Substitutions in a nanobody directed at a Streptomyces DUF4265 protein

The target was a DUF4265 domain-containing protein from Streptomyces, or possibly one domain of it: MSSAEVQTAVDHGDGTARLDSIPWFVRGLACGDVVVTEPDEEGVRWAGEVVRCSGNCTIRLIVFRDGGSGPARQSVINAFRDLGVDGEGIGRFGMVALDVPPTADLAKVRRLLDHGVVKEWWDMEEGCITDRWRAVSA

The starting binder was a 118-residue nanobody: EVQLVESGGGLVQPGGSLRLSCAASGYTSSIYVMGWYRQAPGKGREFVAAIFLRGRLNYADSVKGRFTISRDNSKNTVYLQMNSLRAEDTAVYYCAALSRVRGGYEYWGQGTQVTVSS

Modelled complex:
């Protein structure tokens, strides 16, 4: 697990850091996780082993409405924000990253996500999930 | 370290068809999504279509039902079949790829001109 660059993290000064942004393309990482930092040959620091989990989940969406335009992605982000979930557009191609804190109503979040998949409003991928998330029935 | 080369553009009459190709080379195993954007004179780049690593497709509403994106078995070449072309489809078509390198990195081709004119 070392494909995420550690650019937005709080350094603990011991070779670990706490992520303070949503990891985009990395399985098993969530905002708030504490990770080992690993420099590459160019001095770029990468997220390594997770040493403490935040309890947050990371969900990625591919928004289909209007080809996942900026406004379409923002509309989706706003809908999840109403449920206490932060989100941001990532790159191009209609992609959105969601940060689901443990304080969110996971059942409601899961129902909206699943509804959108059934309606073909978006496709989803679970980047990082918790046992509480797994226990929520759709 | 990823290079994208478009081909297949040209001049075509309204209602006609063209097939664009985008060949990827270099560190292609890192590519998560490939697709097409287009840019008409005096406008910004507009999303056209994308194919994701696991086969999911996405299209702009303006091209749904007329354009089809596909990938050959090698997964290094992506095609855009453009049918029922209209004058408003005239643009430079750019292949684009999003790579997982460094948490996300964009690559662009040089573009291929498509002109729909009677």
């Amino acid at each position: 697990m070392s494909s995420a660059e550690v650019q937005t993290a709080v350094d603990h000064g011991d070779g670990t850091a706490r992520l303070d942004s949503i990891p985009w393309f990395v399985r098993g990482l969530a905002c708030g996780d504490v990770v080992v930092t690993e420099p590459d040959e160019e001095g770029v620091r990468w997220a390594g082993e997770v040493v403490r989990c935040s309890g947050n989940c990371t969900i990625r969406l591919i928004v289909f409405r209007d080809g996942g335009s900026g406004p379409a992605r923002q509309s989706v982000i706003n809908a999840f924000r109403d449920l206490g979930v932060d989100g941001e557009g990532i790159g191009r191609f209609g992609m959105v990253a969601l940060d689901v804190p443990p304080t969110a109503d996971l059942a409601k979040v899961r129902r909206l996500l699943d509804h959108g998949v059934v309606k073909e409003w978006w496709d989803m991928e679970e980047g990082c999930i918790t046992d509480r998330w797994r226990a929520v029935s759709a | 370290e990823v290079q994208l080369v478009e081909s297949g553009g040209g001049l075509v009459q309204p209602g006609g068809s063209l097939r664009l190709s985008c060949a990827a080379s270099g560190y292609t195993s890192s590519i998560y999504v490939m697709g097409w954007y287009r840019q008409a004179p005096g406008k910004g780049r507009e999303f056209v279509a994308a194919i994701f690593l696991r086969g999911r497709l996405n299209y702009a509403d303006s091209v749904k039902g007329r354009f089809t994106i596909s990938r050959d078995n090698s997964k290094n070449t992506v095609y855009l079949q453009m049918n029922s072309l209209r004058a408003e489809d005239t643009a430079v078509y750019y292949c684009a790829a999003l790579s997982r390198v460094r948490g996300g990195y964009e690559y662009w081709g040089q573009g291929t001109q498509v002109t729909v004119s009677s």

In the starting model, binder Val33, Tyr37, Phe47, Ala50 and Leu98 gathered around target Phe93, while binder Glu106 paired with neighboring target Arg92. The binder's CDR2 loop lay against target Ile62, Val63 and Phe64, and CDR3 reached target Phe25. Numbering is sequential along each chain and follows no antibody scheme. All structures and effects were computed, not measured by experiment. Each mutant was built on the best design so far, called the template.

The first mutant was G35S+R56H+N58Y+E106D. Binder Gly35 had grazed target Phe93, Arg56 had rested on target Phe64, Asn58 had hydrogen-bonded to the target's Val63 backbone, and Glu106 had paired with target Arg92. Binding was expected to be weaker than the template's. No reliable pose emerged, so the loss could not be traced to any one contact.

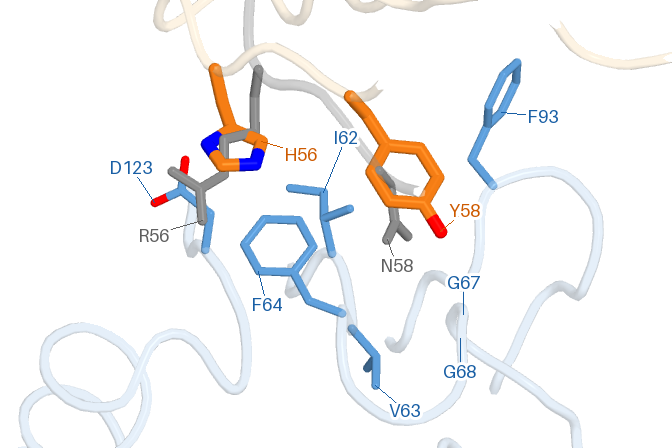
Binder N58Y and R56H near target Val63, Phe64 and Gly67, with old side chains gray, new ones orange and target residues blue. Dashes in these pictures mark polar contacts in a single prediction; the description keeps to bonds found in a majority of the models.

F52L+R56P+L98A+R102S replaced side chains that had met target Ile62, Phe64, Phe93 and Glu42, respectively. The combination was predicted to lower affinity, and the binder could not be placed with confidence. Trimming so many side chains plausibly removed too much contact surface.

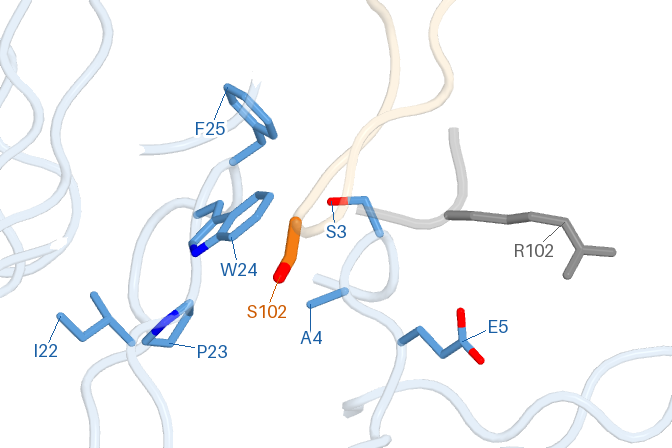
Binder R102S, laid onto the template's pose, near target Glu5, Trp24 and Phe25.

Y32N+V33A+L98S+E106Q altered binder Tyr32, which had touched target Met95, Val33 and Leu98, which had flanked target Phe93, and the partner of target Arg92. In simulations, this mutant was predicted to bind less favorably than the template. Its pose was uncertain, but reduced hydrophobic cover and a neutralized salt bridge could both have contributed.

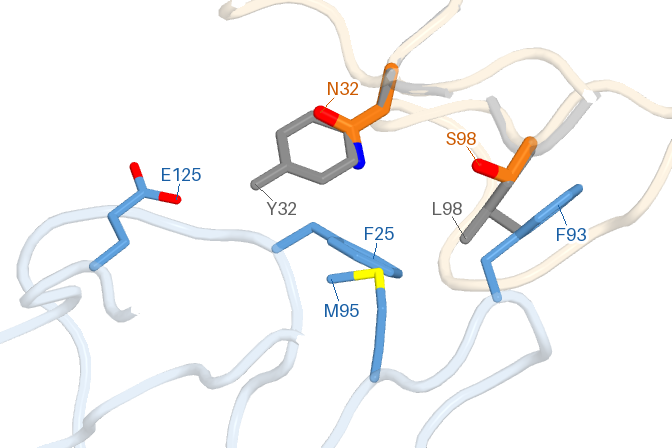
Binder Y32N and L98S, laid onto the template's pose, near target Phe25, Phe93 and Met95.

L98E changed a CDR3 leucine that had lain against target Phe25 and Phe93. Introducing it raised the predicted affinity, and the mutant became the template. Glu98 contacted target Gly91 and Phe93 and hydrogen-bonded to the Arg92 backbone. The pose shifted, moving binder Tyr37's backbone bond from target Phe93 to Arg92, and binder Asn58's from target Val63 to Phe64. Glutamate probably suited this loop because its methylene groups could still pack while its carboxylate accepted a hydrogen bond from the main chain.

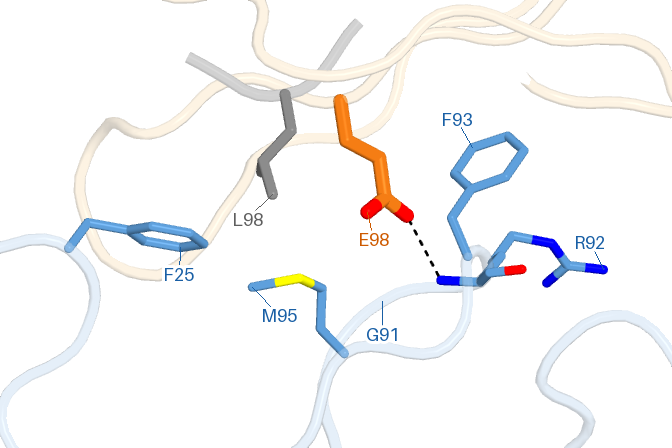
Binder L98E beside target Phe25, Gly91, Arg92 and Phe93.

In L53S+R54N+E98L+V101D, only Glu98 had made steady contacts, along target Gly91 to Phe93. Put simply, the mutant was predicted to stick about as tightly as before, and it was not adopted. Leu98 returned to target Phe25 and Phe93 in a shifted pose, where binder Tyr32 hydrogen-bonded to target Glu125. Such gains may have offset the loss of glutamate's backbone bond.

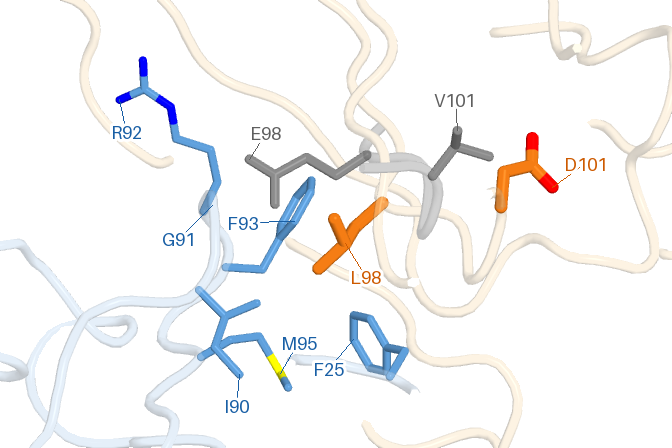
Binder E98L and V101D with target Phe25, Arg92 and Phe93.

F52Y+R100W replaced binder Phe52, which had touched target Ile62 and Phe93, and Arg100, which had leaned on target Phe25. The modeled complex suggested tighter binding, and both substitutions joined L98E in the template. Tyr52 kept the old packing, reached target Met95 and hydrogen-bonded to the Phe93 backbone, while Trp100 stayed on target Phe25. The added hydroxyl offered a likely explanation, although the broad tryptophan ring may also have helped.

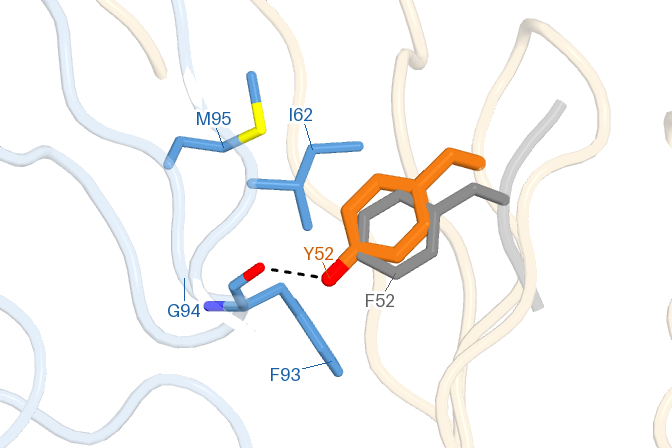
Binder F52Y beside target Ile62, Phe93 and Met95.

G103E put a side chain on a CDR3 glycine that had only brushed target Gln7. For this mutant, binding was expected to be weaker than the template's. Glu103 found no steady partner, and binder Arg56 lost its packing against target Asp123. The loop may have needed glycine's flexibility, though the contacts did not establish this.

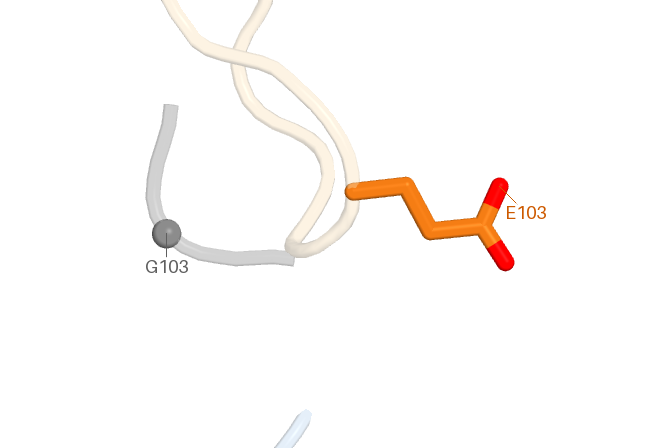
Binder G103E, with the template laid onto the new pose and no target residue close enough to draw.

L57I exchanged a CDR2 leucine at the fringe of target Phe64 for its isomer. It was expected to leave affinity essentially intact, and the template stayed. Isoleucine made the same glancing contact, so the branching probably mattered little here.

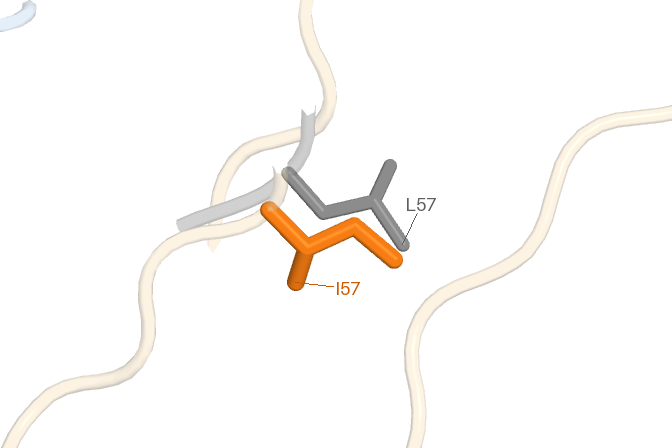
Binder L57I, with no target residue close enough to draw.

Y52F+E98L+W100A+Y105R removed the groups bonded to the backbone of target Phe93 and Arg92, shortened the residue on target Phe25, and changed a tyrosine with no steady contact. The mutant's computed binding was less favorable than the template's. Phe52, Leu98 and Ala100 all still packed against the target, but the backbone bonds were gone, as were those from binder Tyr37 and Asn58. Hydrophobic contact alone apparently did not replace them.

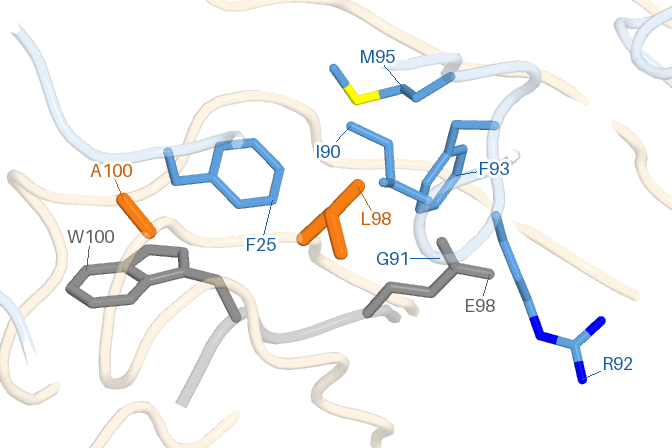
Binder E98L and W100A near target Phe25, Arg92 and Phe93.

Y32Q+Y52F+N58W+W100Y altered binder Tyr32 and Trp100, both on target Phe25, along with Tyr52 and Asn58, bonded to the backbone of target Phe93 and Phe64. Introducing these substitutions sharply lowered the predicted affinity and left no dependable pose. Lost hydrogen bonds and the bulk of Trp58 were possible causes that this mutant could not separate.

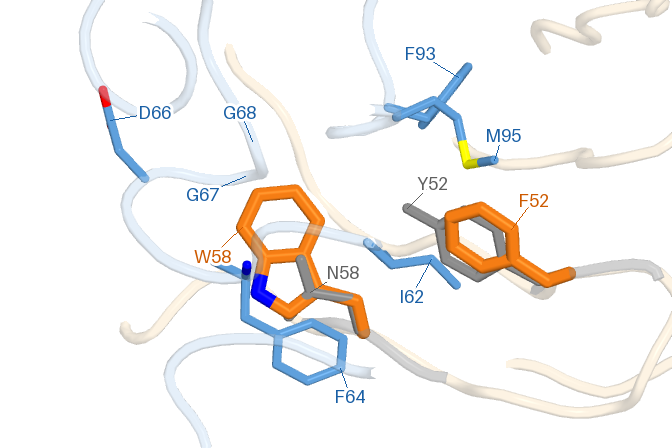
Binder Y52F and N58W, laid onto the template's pose, near target Ile62, Phe64 and Phe93.

N58I changed only the asparagine that had packed against target Phe64 and bonded to its backbone. The binder was predicted to stick far less tightly. Ile58 still touched Phe64, but its side chain could not hydrogen-bond. Binder Tyr32 also left target Phe25, and a new salt bridge from binder Arg56 to target Glu120 did not compensate. Since isoleucine is not much larger than asparagine, the missing amide was the likely cause.

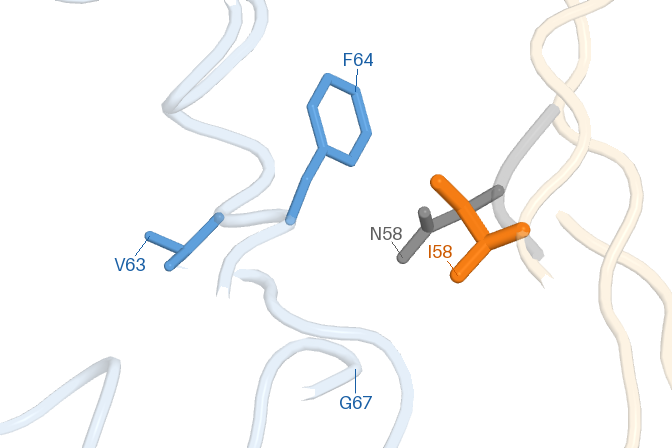
Binder N58I beside target Val63, Phe64 and Gly67.

Y52I+R54A replaced the tyrosine lying among target Ile62, Phe93 and Met95 and an arginine paired with target Glu125. Modeling suggested much looser binding, with no trustworthy placement of the binder. Losing the ring and its hydroxyl may have been costly, but the salt bridge was removed at the same time.

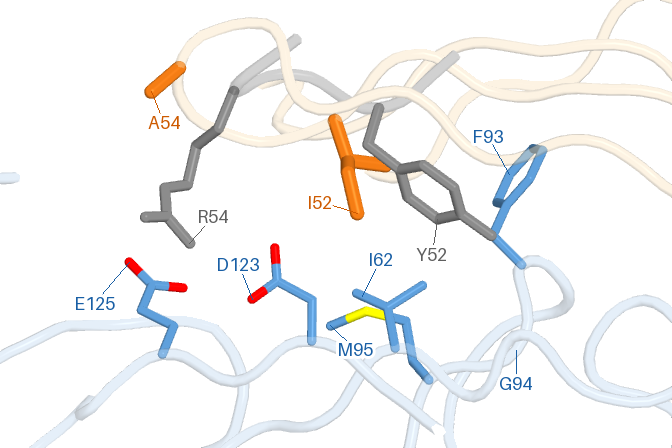
Binder Y52I and R54A near target Ile62, Phe93, Met95 and Glu125.

Y52F+R54N+E98M+W100R changed residues that had engaged the target's Phe93 backbone, Glu125, Arg92 backbone and Phe25, respectively. Binding was expected to be weaker than the template's. In a shifted pose, Phe52 left target Phe93, Asn54 had no steady partner, and Arg100 remained on target Phe25. Met98 lay along target Gly91 to Phe93 without a hydrogen bond, again suggesting that packing was only part of what this loop needed.

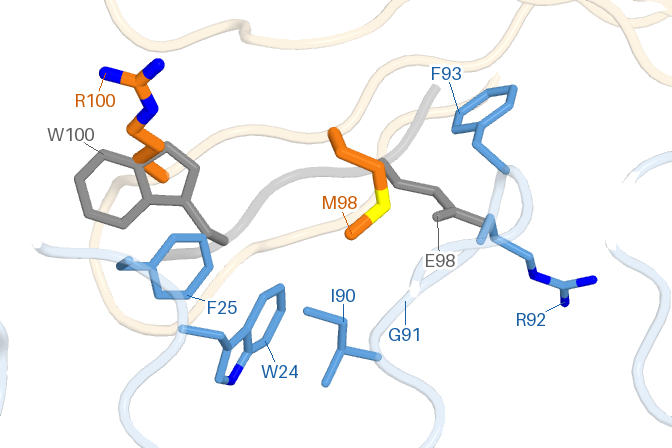
Binder E98M and W100R near target Phe25, Gly91, Arg92 and Phe93.

In M34E+L53S+R54N+Y59H, only Arg54 had held a steady contact, its salt bridge to target Glu125. The set was predicted to raise affinity and was carried into the template. Asn54 hydrogen-bonded to target Asp123, His59 skimmed target Gly67, and Glu34 and Ser53 made no lasting contact. Binder Arg56 gained a salt bridge to target Glu120, while binder Asn58 moved its backbone bond to target Val63 and reached Gly67. CDR2 seemed better seated overall, but no single substitution could be credited, and R54N had already appeared in mutants that brought no gain.

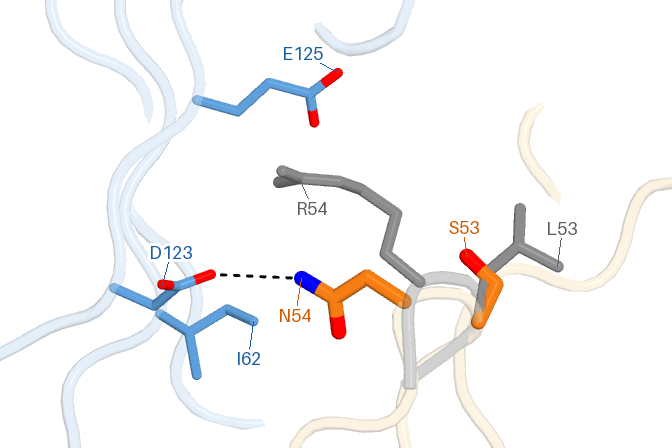
Binder R54N and L53S near target Ile62, Asp123 and Glu125.

R56K replaced an arginine that had rested on target Phe64 and paired with both Glu120 and Asp123. In simulations, the mutant was predicted to bind about as favorably as the template, which was retained. Lys56 kept only the packing and salt bridge with target Asp123, suggesting that a positive charge near that residue was enough.

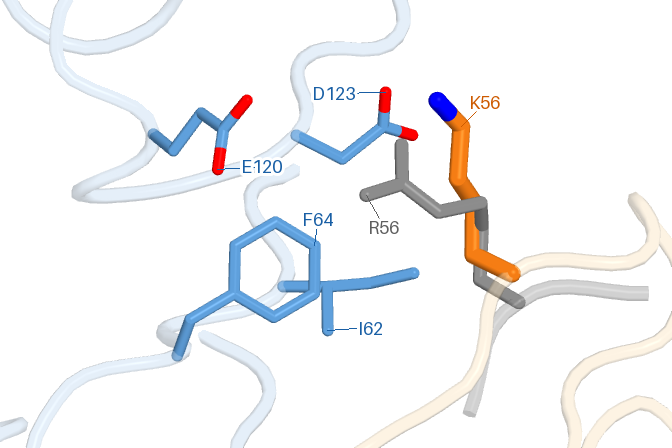
Binder R56K beside target Phe64, Glu120 and Asp123.

Y52Q+R56E+G104D+E106R removed the ring on target Phe93, changed a glycine that had grazed target Phe25, and reversed the charges facing target Glu120, Asp123 and Arg92. Introducing it greatly lowered the computed affinity, and no convincing pose was found. Both reversals would be expected to turn attraction into repulsion, though their effect could not be separated from that of the other substitutions.

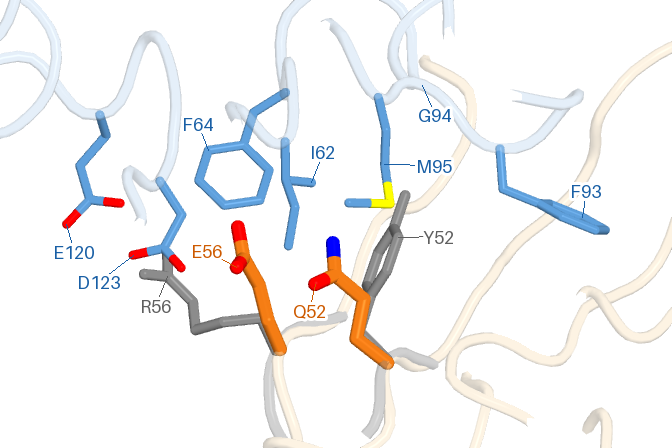
Binder Y52Q and R56E, laid onto the template's pose, near target Phe93, Glu120 and Asp123.

N58F replaced the asparagine that had bonded to the target's Val63 backbone and nestled against Phe64 and Gly67. Put simply, the binder was predicted to stick much less tightly, and its pose could not be resolved. A bulky ring without an amide probably fitted poorly so close to the target's main chain, consistent with the other substitutions at this position.

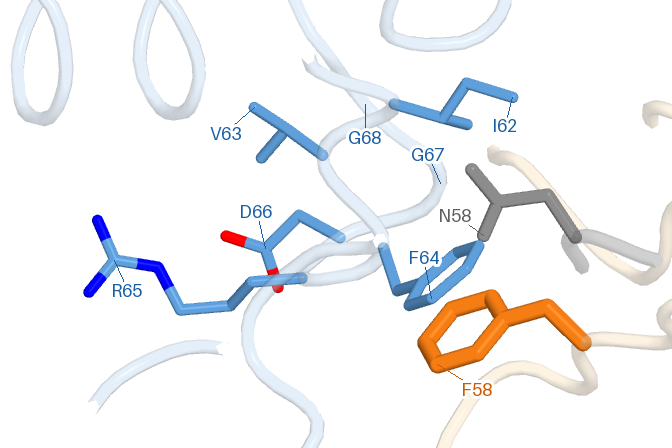
Binder N58F beside target Val63, Phe64 and Gly67.

The best design overall carried M34E+F52Y+L53S+R54N+Y59H+L98E+R100W. It was predicted to bind far better than the starting nanobody, with moderate confidence in the modeled interface.

Its sequence was: EVQLVESGGGLVQPGGSLRLSCAASGYTSSIYVEGWYRQAPGKGREFVAAIYSNGRLNHADSVKGRFTISRDNSKNTVYLQMNSLRAEDTAVYYCAAESWVRGGYEYWGQGTQVTVSS

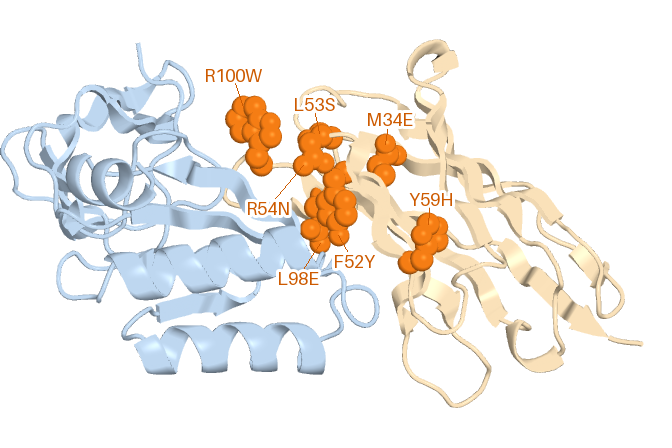
The whole final complex, with the target pale blue, the binder pale orange and side chains that differ from the start as orange spheres.

Taken together, the predictions favored a binder that enclosed target Phe93 and hydrogen-bonded to the exposed backbone around it. Binder Val33, Tyr37, Phe47, Ala50 and Ala96 supplied the enclosure, while tyrosine at position 52 and glutamate at 98 each combined packing with a backbone bond. The clearest preference was for asparagine at binder position 58, a small amide against the backbone of target Val63 and Phe64. Around this core, the favored design placed aromatic residues at 32 and 100 on target Phe25, a hydrogen-bonding residue at 54 and a positive one at 56 toward target Asp123, and glutamate at 106 opposite target Arg92. Most of these outer preferences rested on combined substitutions and were less certain.

The predictions disfavored hydrophobic or bulky residues at binder position 58 and glutamate in place of Gly103. They also went against combinations that removed the ring at 52, reversed the charges at 56 and 106, or gave up the backbone bonds at 52 and 98 together for hydrophobic contact alone.